# Nanobody swaps against a plasmid stabilization protein

Target, a plasmid stabilization protein from Candidatus Giovannonibacteria: MWRIDFSARAEKFLKQNRISKEDIFESLSLAIKKFQGEKVNIDIKRMKGKWEKFYRIRKGEMRIIANFDFDNSSIFVDVIDWRGRAYK

Starting nanobody, numbered sequentially along the chain: QVQLQESGGGLVQAGGSLRLSCTASGRTRSLNAAGWFRQAPGKDREFVAAIYLIIEGTDNAGSVKGRFTISRDNAKNTVYLQMNSLKPEDTAVYYCAASRLYDIRTSETYDYWGQGTQVTVSS

Predicted structure:
């Protein structure tokens, strides 16, 4: 069983954009299944540079950035944003 | 395919308790949630409680909050509904259901259903 926590900025993004936490849970559960060895369809990559301890999940126009703590079966969702933004 | 088997229903006096069980078999790896719905004669089927199977989380209908507790035993592929402080209005057929989705309150999102077990609460 995995515990999920959201940063204040991730929660703010969800509220402002009227996105349900259930949409995020779906993506996180697919990631968990993939890390447990299941063959699942998910766009997930380990991040590099200053973010190398985080994973990036893409779902449609949305990007989810989260830390996965495998030792404690917990996920911290730090950032959720729109992947198609002009700013880089 | 997933098959669901309920047990634990029966007749009980008001104020009493029952524990319902729902055991899943078959291709259960695809499931993300399980829940209980109930239907009294002449009424629509209504949500009672649900639990996520991979992440932490439960949800209860307001009418049963504080009295009913949903739990699970992953080793047994079993979900439980502990029903305490039972009232005559809890009388219904109780259905176990399982979903591949995360919208757990809506009966239409549940992919698999048990046959139902009768719970009767007498005055």
């Amino acid at each position: 069983m995995w515990r999920i926590d959201f940063s204040a900025r991730a929660e703010k993004f969800l509220k402002q954009n009227r996105i349900s936490k259930e949409d995020i849970f779906e993506s996180l559960s697919l990631a968990i299944k993939k890390f447990q060895g299941e063959k699942v369809n998910i766009d997930i990559k380990r991040m590099k540079g200053k973010w190398e301890k985080f994973y990036r999940i893409r779902k449609g126009e949305m990007r989810i950035i989260a830390n996965f703590d495998f030792d404690n079966s917990s996920i911290f969702v730090d950032v959720i944003d729109w992947r198609g933004r002009a700013y880089k | 395919q997933v098959q669901l088997q309920e047990s634990g229903g029966g007749l009980v006096q008001a104020g009493g308790s029952l524990r319902l069980s729902c055991t899943a078999s078959g291709r259960t790896r695809s499931l993300n949630a399980a829940g209980w719905f109930r239907q009294a004669p002449g009424k629509d089927r209504e949500f009672v409680a649900a639990i996520y199977l991979i992440i932490e989380g439960t949800d209860n209908a307001g009418s049963v909050k504080g009295r009913f507790t949903i739990s699970r035993d992953n080793a047994k592929n079993t979900v439980y509904l502990q029903m305490n402080s039972l009232k005559p209005e809890d009388t219904a057929v109780y259905y176990c259901a399982a979903s591949r989705l995360y919208d757990i309150r809506t009966s239409e999102t549940y992919d698999y259903w048990g046959q139902g077990t009768q719970v009767t609460v007498s005055s």

All structures and outcomes here came from computational prediction, not measurement, and real binding may differ.

## Candidate 1

Ile54Val/Ile104Leu altered CDR2 and CDR3 of the starting nanobody, which had no reliably modelled position on the target. The pair was computed to be about neutral. Placement stayed uncertain, and the starting design remained the template.

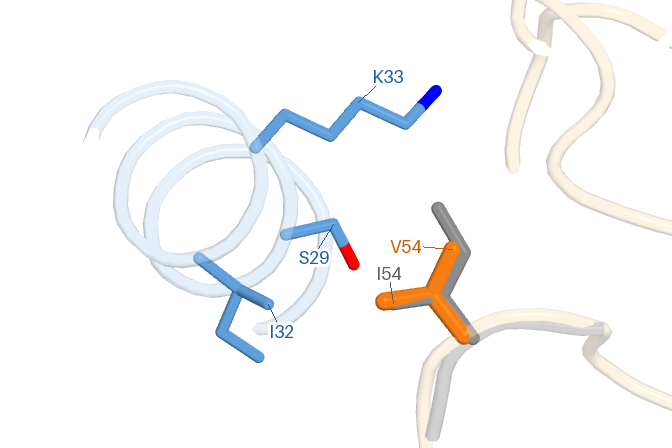
Ile54Val near target Ser29, Ile32 and Lys33, with the old side chain gray, the new one orange and target residues blue. Each close-up shows one of several predicted models, with close polar atoms joined by dashes; only those that persist from model to model count as bonds in the text.

## Candidate 2

Asp103Arg reversed a CDR3 charge that had no established partner. The calculation favored it, making this the template. A defined complex emerged, with Arg103 forming salt bridges to target Glu22 and Asp23 and a hydrogen bond to Ser20. That acidic patch probably suited a cation better than another carboxylate.

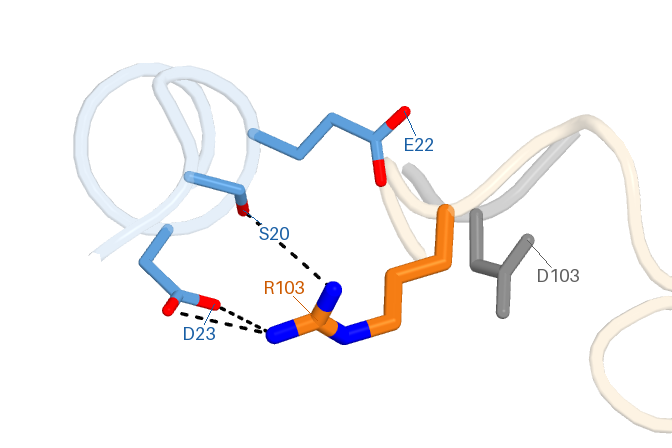
Asp103Arg with target Ser20, Glu22 and Asp23.

## Candidate 3

Leu31Tyr/Glu56Tyr/Tyr102Arg touched all three CDRs. Leu31 had no stable partner. Glu56 lay along target Met1 to Arg3, pairing backbones with Trp2 and charges with Arg3, while Tyr102 rested on target Glu22, Phe25, Glu26 and Ser29. The set was computed to be strongly unfavorable. Placement became uncertain, possibly because a salt bridge and aromatic packing were removed together.

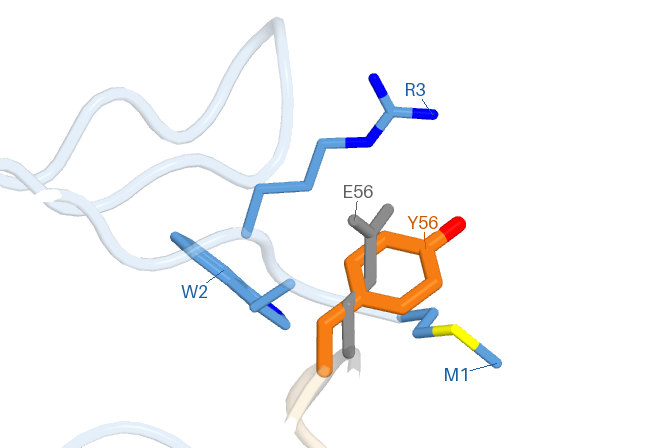
Glu56Tyr with target Met1, Trp2 and Arg3.

## Candidate 4

Ile55Leu reshaped a CDR2 side chain that sat against target Ile4 and Phe25. It was disfavored by the calculation. No dependable complex remained, suggesting that branching mattered here in this template.

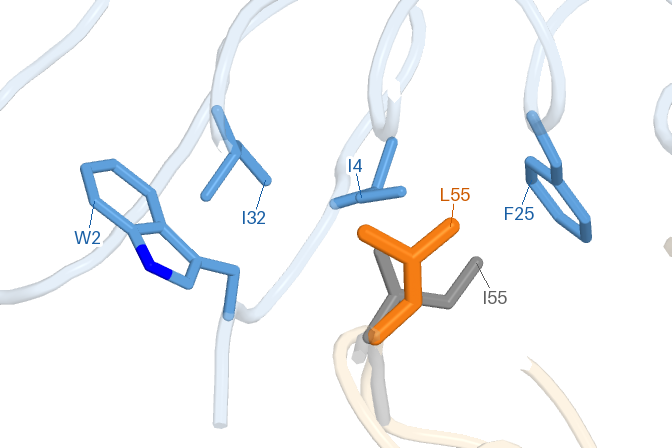
Ile55Leu with target Trp2, Ile4, Phe25 and Ile32.

## Candidate 5

Ile54Val/Glu56Gly shortened two CDR2 residues hydrogen-bonded to the backbone of target Trp2. Ile54 also touched target Ile32, and Glu56 contacted Met1 and Arg3. The calculation strongly disfavored the pair. The nanobody lost its defined position, perhaps through reduced packing and a more flexible loop.

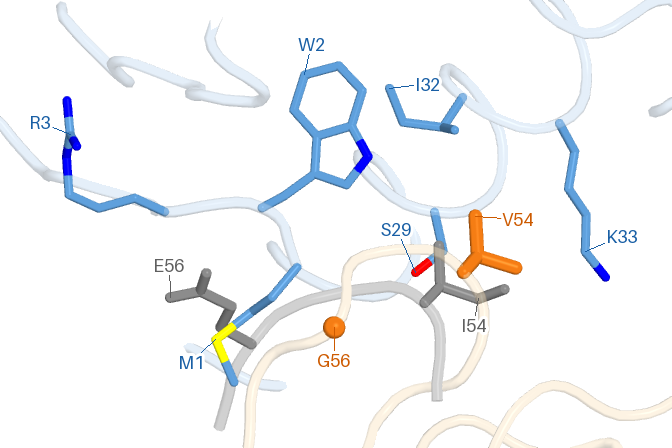
Ile54Val/Glu56Gly with target Met1, Trp2, Arg3 and Ile32.

## Candidate 6

Ser30Lys/Tyr52Thr replaced a CDR1 serine with no lasting contact and a CDR2 ring lying against target Phe25. This was computed to be unfavorable. Docking became unreliable; threonine may have been too small to cover Phe25, though the lysine could also have contributed.

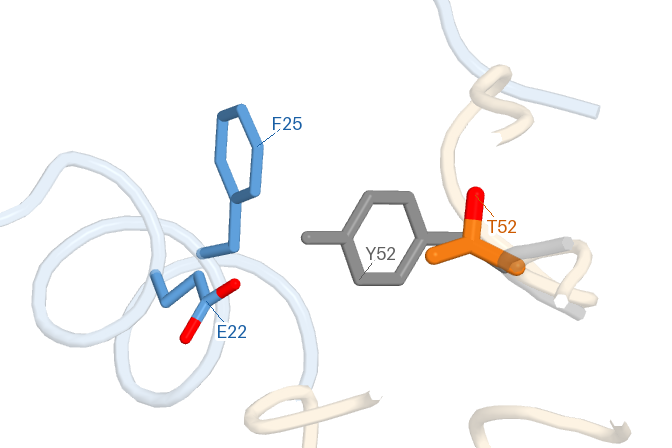
Tyr52Thr with target Glu22 and Phe25.

## Candidate 7

In Ile55Leu/Gly57Tyr/Ile104Leu, the outgoing Ile55 contacted target Ile4 and Phe25, Gly57 had no regular partner, and Ile104 only grazed target Glu22. The calculation strongly favored the combination, which became the template.

Leu55 kept the same partners, Tyr57 settled against target Phe25, and Leu104 gained packing and a backbone hydrogen bond with Glu22. Binder Tyr102 left Phe25, and binder Asp59 came near the like-charged Glu22. Since Ile55Leu alone had been unfavorable, the gain probably depended on the contacts at 57, 104 or both.

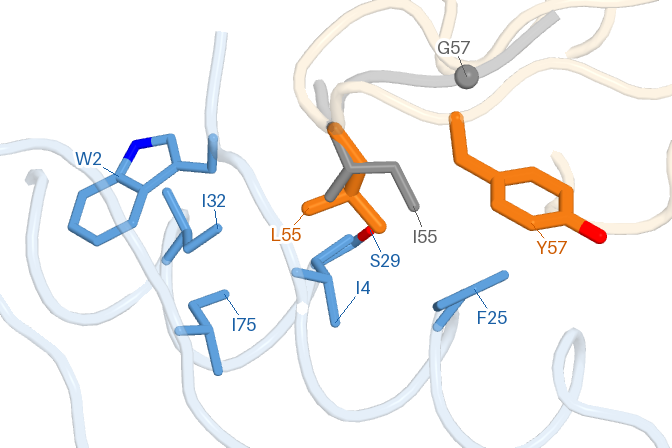
Ile55Leu/Gly57Tyr with target Trp2, Ile4 and Phe25.

## Candidate 8

Ile54Phe/Arg103Ser/Leu104Ile changed Ile54, which met target Trp2, Ser29 and Ile32, along with both CDR3 residues holding target Glu22. The result was computed to be highly unfavorable. No clear arrangement survived. Losing the arginine's salt bridges to Glu22 and Asp23 was a plausible cause, but was not isolated.

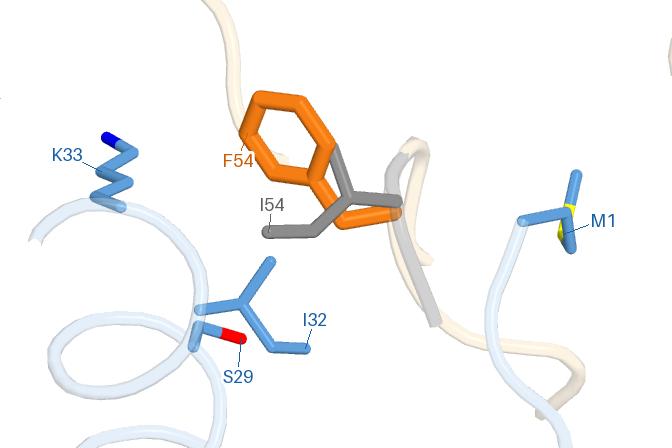
Ile54Phe with target Ser29, Ile32 and Lys33.

## Candidate 9

Asn32Gly/Tyr52His/Tyr102Trp replaced a CDR1 hydrogen-bond partner of target Lys33, the ring on target Phe25, and the ring on target Glu26 and Ser29. It was heavily disfavored by the calculation. Gly32 lost its contact, although His52 added a hydrogen bond to Ser29 and Trp102 reached Lys33, both keeping their earlier partners. The contacts did not readily explain so large a drop.

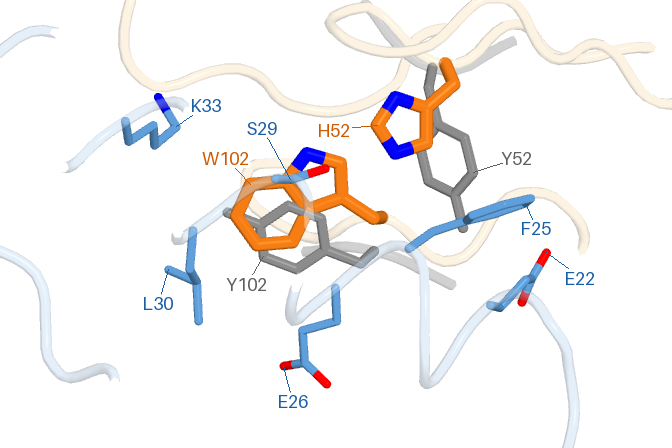
Tyr102Trp/Tyr52His with target Phe25, Glu26, Ser29 and Lys33.

## Candidate 10

Tyr52Phe/Tyr57Glu/Tyr102Leu exchanged two tyrosines on target Phe25 and one on target Glu26 and Ser29. These swaps were computed to be very unfavorable. The complex became poorly defined, perhaps because two rings disappeared and a negative charge arrived beside a nonpolar patch.

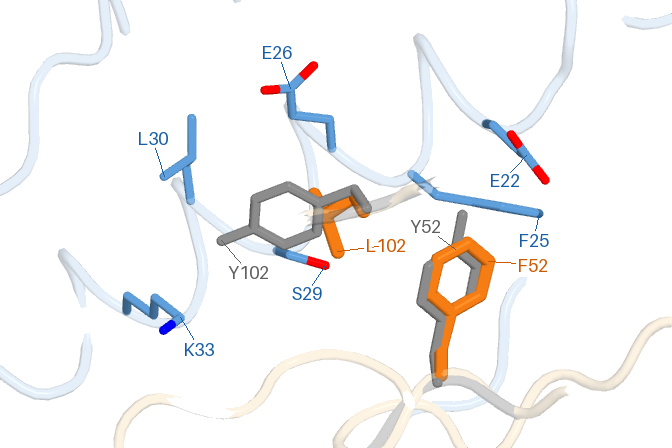
Tyr102Leu/Tyr52Phe laid onto the earlier design's pose, with target Phe25, Glu26 and Ser29.

## Candidate 11

Tyr52Ile put an aliphatic side chain in place of a ring touching target Phe25. The calculation was essentially indifferent, so the template stood. Ile52 still met Phe25, suggesting that nonpolar bulk sufficed. Backbone pairing with target Trp2 shifted from binder residues 54 and 56 to Leu55, and Tyr102 gained a hydrogen bond to target Lys33.

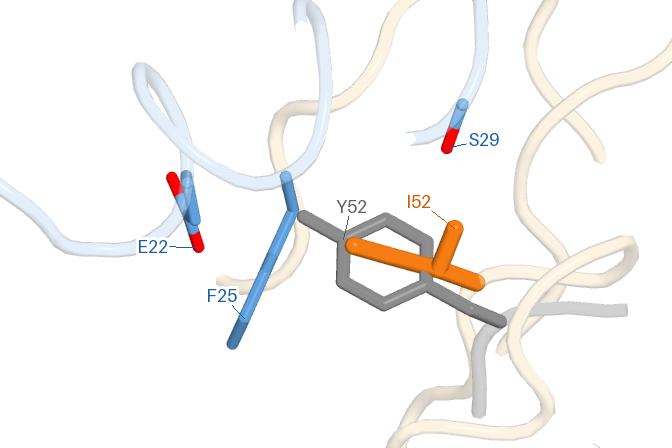
Tyr52Ile with target Glu22, Phe25 and Ser29.

## Candidate 12

Ile54Val trimmed one carbon from a residue that contacted target Ser29 and Ile32 and paired with the Trp2 backbone. On its own, it was computed to be strongly unfavorable. Val54 kept the backbone bond but lost both packing contacts, so the longer isoleucine probably filled this site better.

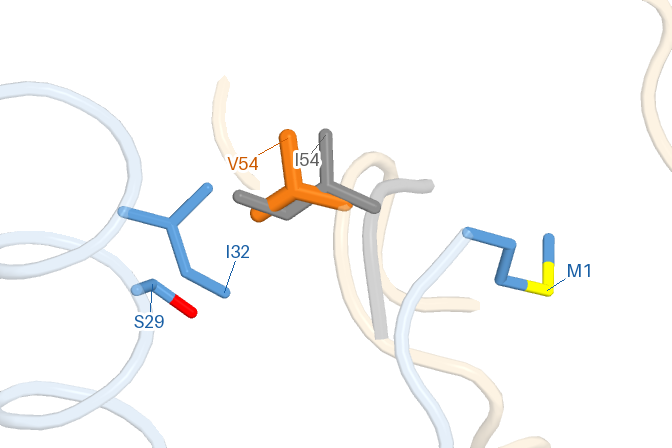
Ile54Val with target Met1, Ser29 and Ile32.

## Candidate 13

Tyr57Leu/Tyr102Trp/Leu104Ala changed residues resting, respectively, on target Phe25, on Glu26 and Ser29, and on Glu22. The calculation disfavored this by a wide margin. The nanobody could not be placed reliably; reduced packing at 57 and 104 or crowding at 102 might have been responsible.

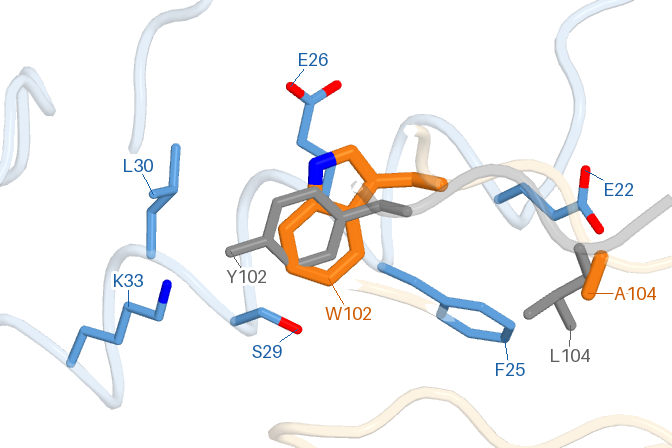
Tyr102Trp/Leu104Ala with target Glu22, Glu26 and Ser29.

## Candidate 14

Ala33Val/Tyr102Phe enlarged a CDR1 residue with no persistent target contact and removed the hydroxyl from the ring on target Glu26 and Ser29. The pair was computed to be favorable and became the template. Phe102 kept those partners and added target Leu30, whose hydrocarbon side chain may have suited a less polar ring. Val33 still had no steady partner but could have helped indirectly.

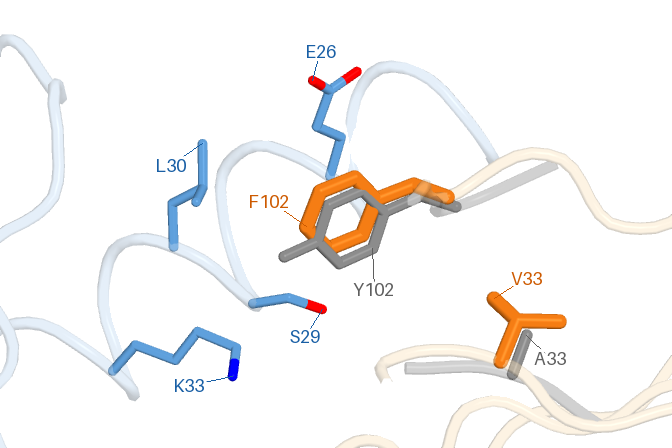
Tyr102Phe/Ala33Val with target Glu26, Ser29 and Leu30.

## Candidate 15

Tyr52Ile/Ile54Val replaced Tyr52, on target Phe25, and Ile54, which met target Trp2, Ile32 and Lys33. The calculation disfavored it. Ile52 retained Phe25, while Val54 touched Ser29 and Ile32. Backbone pairing with Trp2 moved to binder Leu55, and Glu56 lost target Arg3. The earlier single swaps pointed to valine as the likelier cause, perhaps through a poorer fit even with Ile32 in reach.

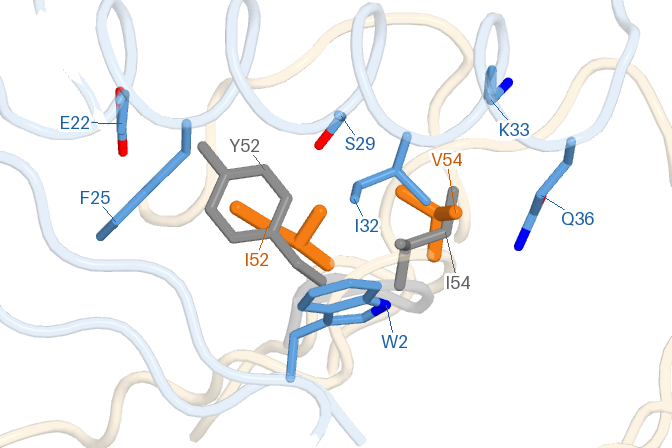
Ile54Val/Tyr52Ile with target Trp2, Phe25, Ser29 and Ile32.

## Candidate 16

Arg29Ser/Ile54Val/Glu56Gly shortened CDR1 Arg29, which brushed target Lys33, Ile54, on target Ile32 and Lys33, and Glu56, on target Met1 and Arg3. It was computed to be unfavorable. Binder Ser29 gained a backbone hydrogen bond to Lys33, and Val54 kept its packing partners and added target Ser29. However, Gly56 only skimmed Met1, pairing with target Trp2 again shifted to Leu55, and Leu104 stopped packing against target Glu22. Those losses probably outweighed the gains.

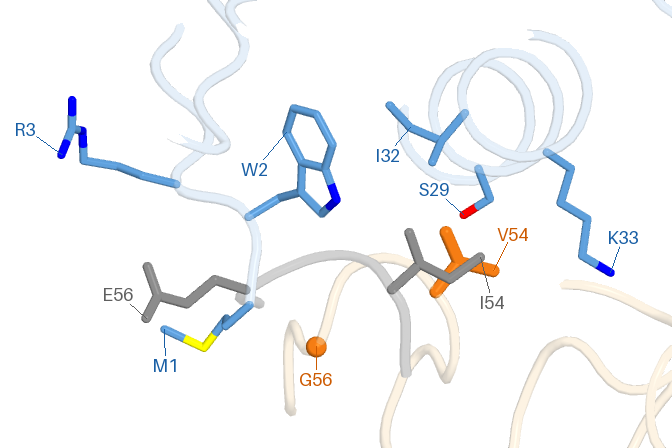
Ile54Val/Glu56Gly with target Met1, Trp2, Arg3 and Ile32.

## The best design and the target's preferences

Candidate 14 was best overall, carrying Ala33Val/Ile55Leu/Gly57Tyr/Tyr102Phe/Asp103Arg/Ile104Leu. It had a confidently predicted interface and was strongly favored over the start.

Final nanobody: QVQLQESGGGLVQAGGSLRLSCTASGRTRSLNVAGWFRQAPGKDREFVAAIYLILEYTDNAGSVKGRFTISRDNAKNTVYLQMNSLKPEDTAVYYCAASRLFRLRTSETYDYWGQGTQVTVSS

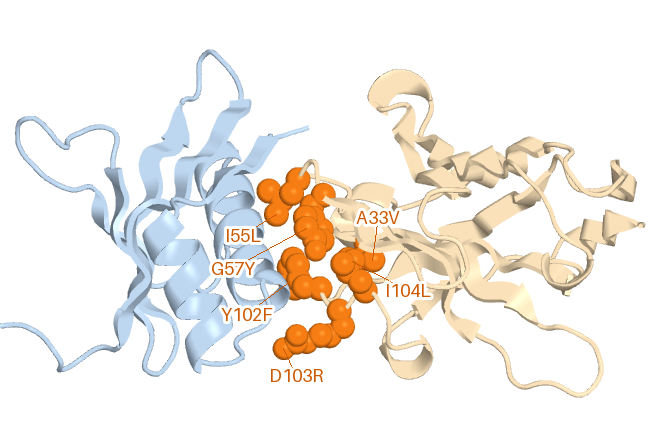
The final complex, with the target pale blue, the binder pale orange and side chains differing from the start as orange spheres.

In CDR2, the predictions favored nonpolar cover for target Phe25: tyrosine or isoleucine at 52, and Leu55 and Tyr57, which arrived together with Leu104. They also favored keeping Ile54 against target Ile32 and Glu56 along Met1 and Arg3, both paired with the Trp2 backbone. In CDR3, they favored a positive charge at 103 for target Glu22 and Asp23, Leu104 against Glu22, and Phe102, tested alongside Val33, across target Glu26, Ser29 and Leu30.

The clearest thing to avoid was shortening Ile54 once the interface had formed. Glycine or tyrosine at 56, loss of Arg103, and arginine, leucine or tryptophan at 102 were also disfavored, though only in combination with other swaps.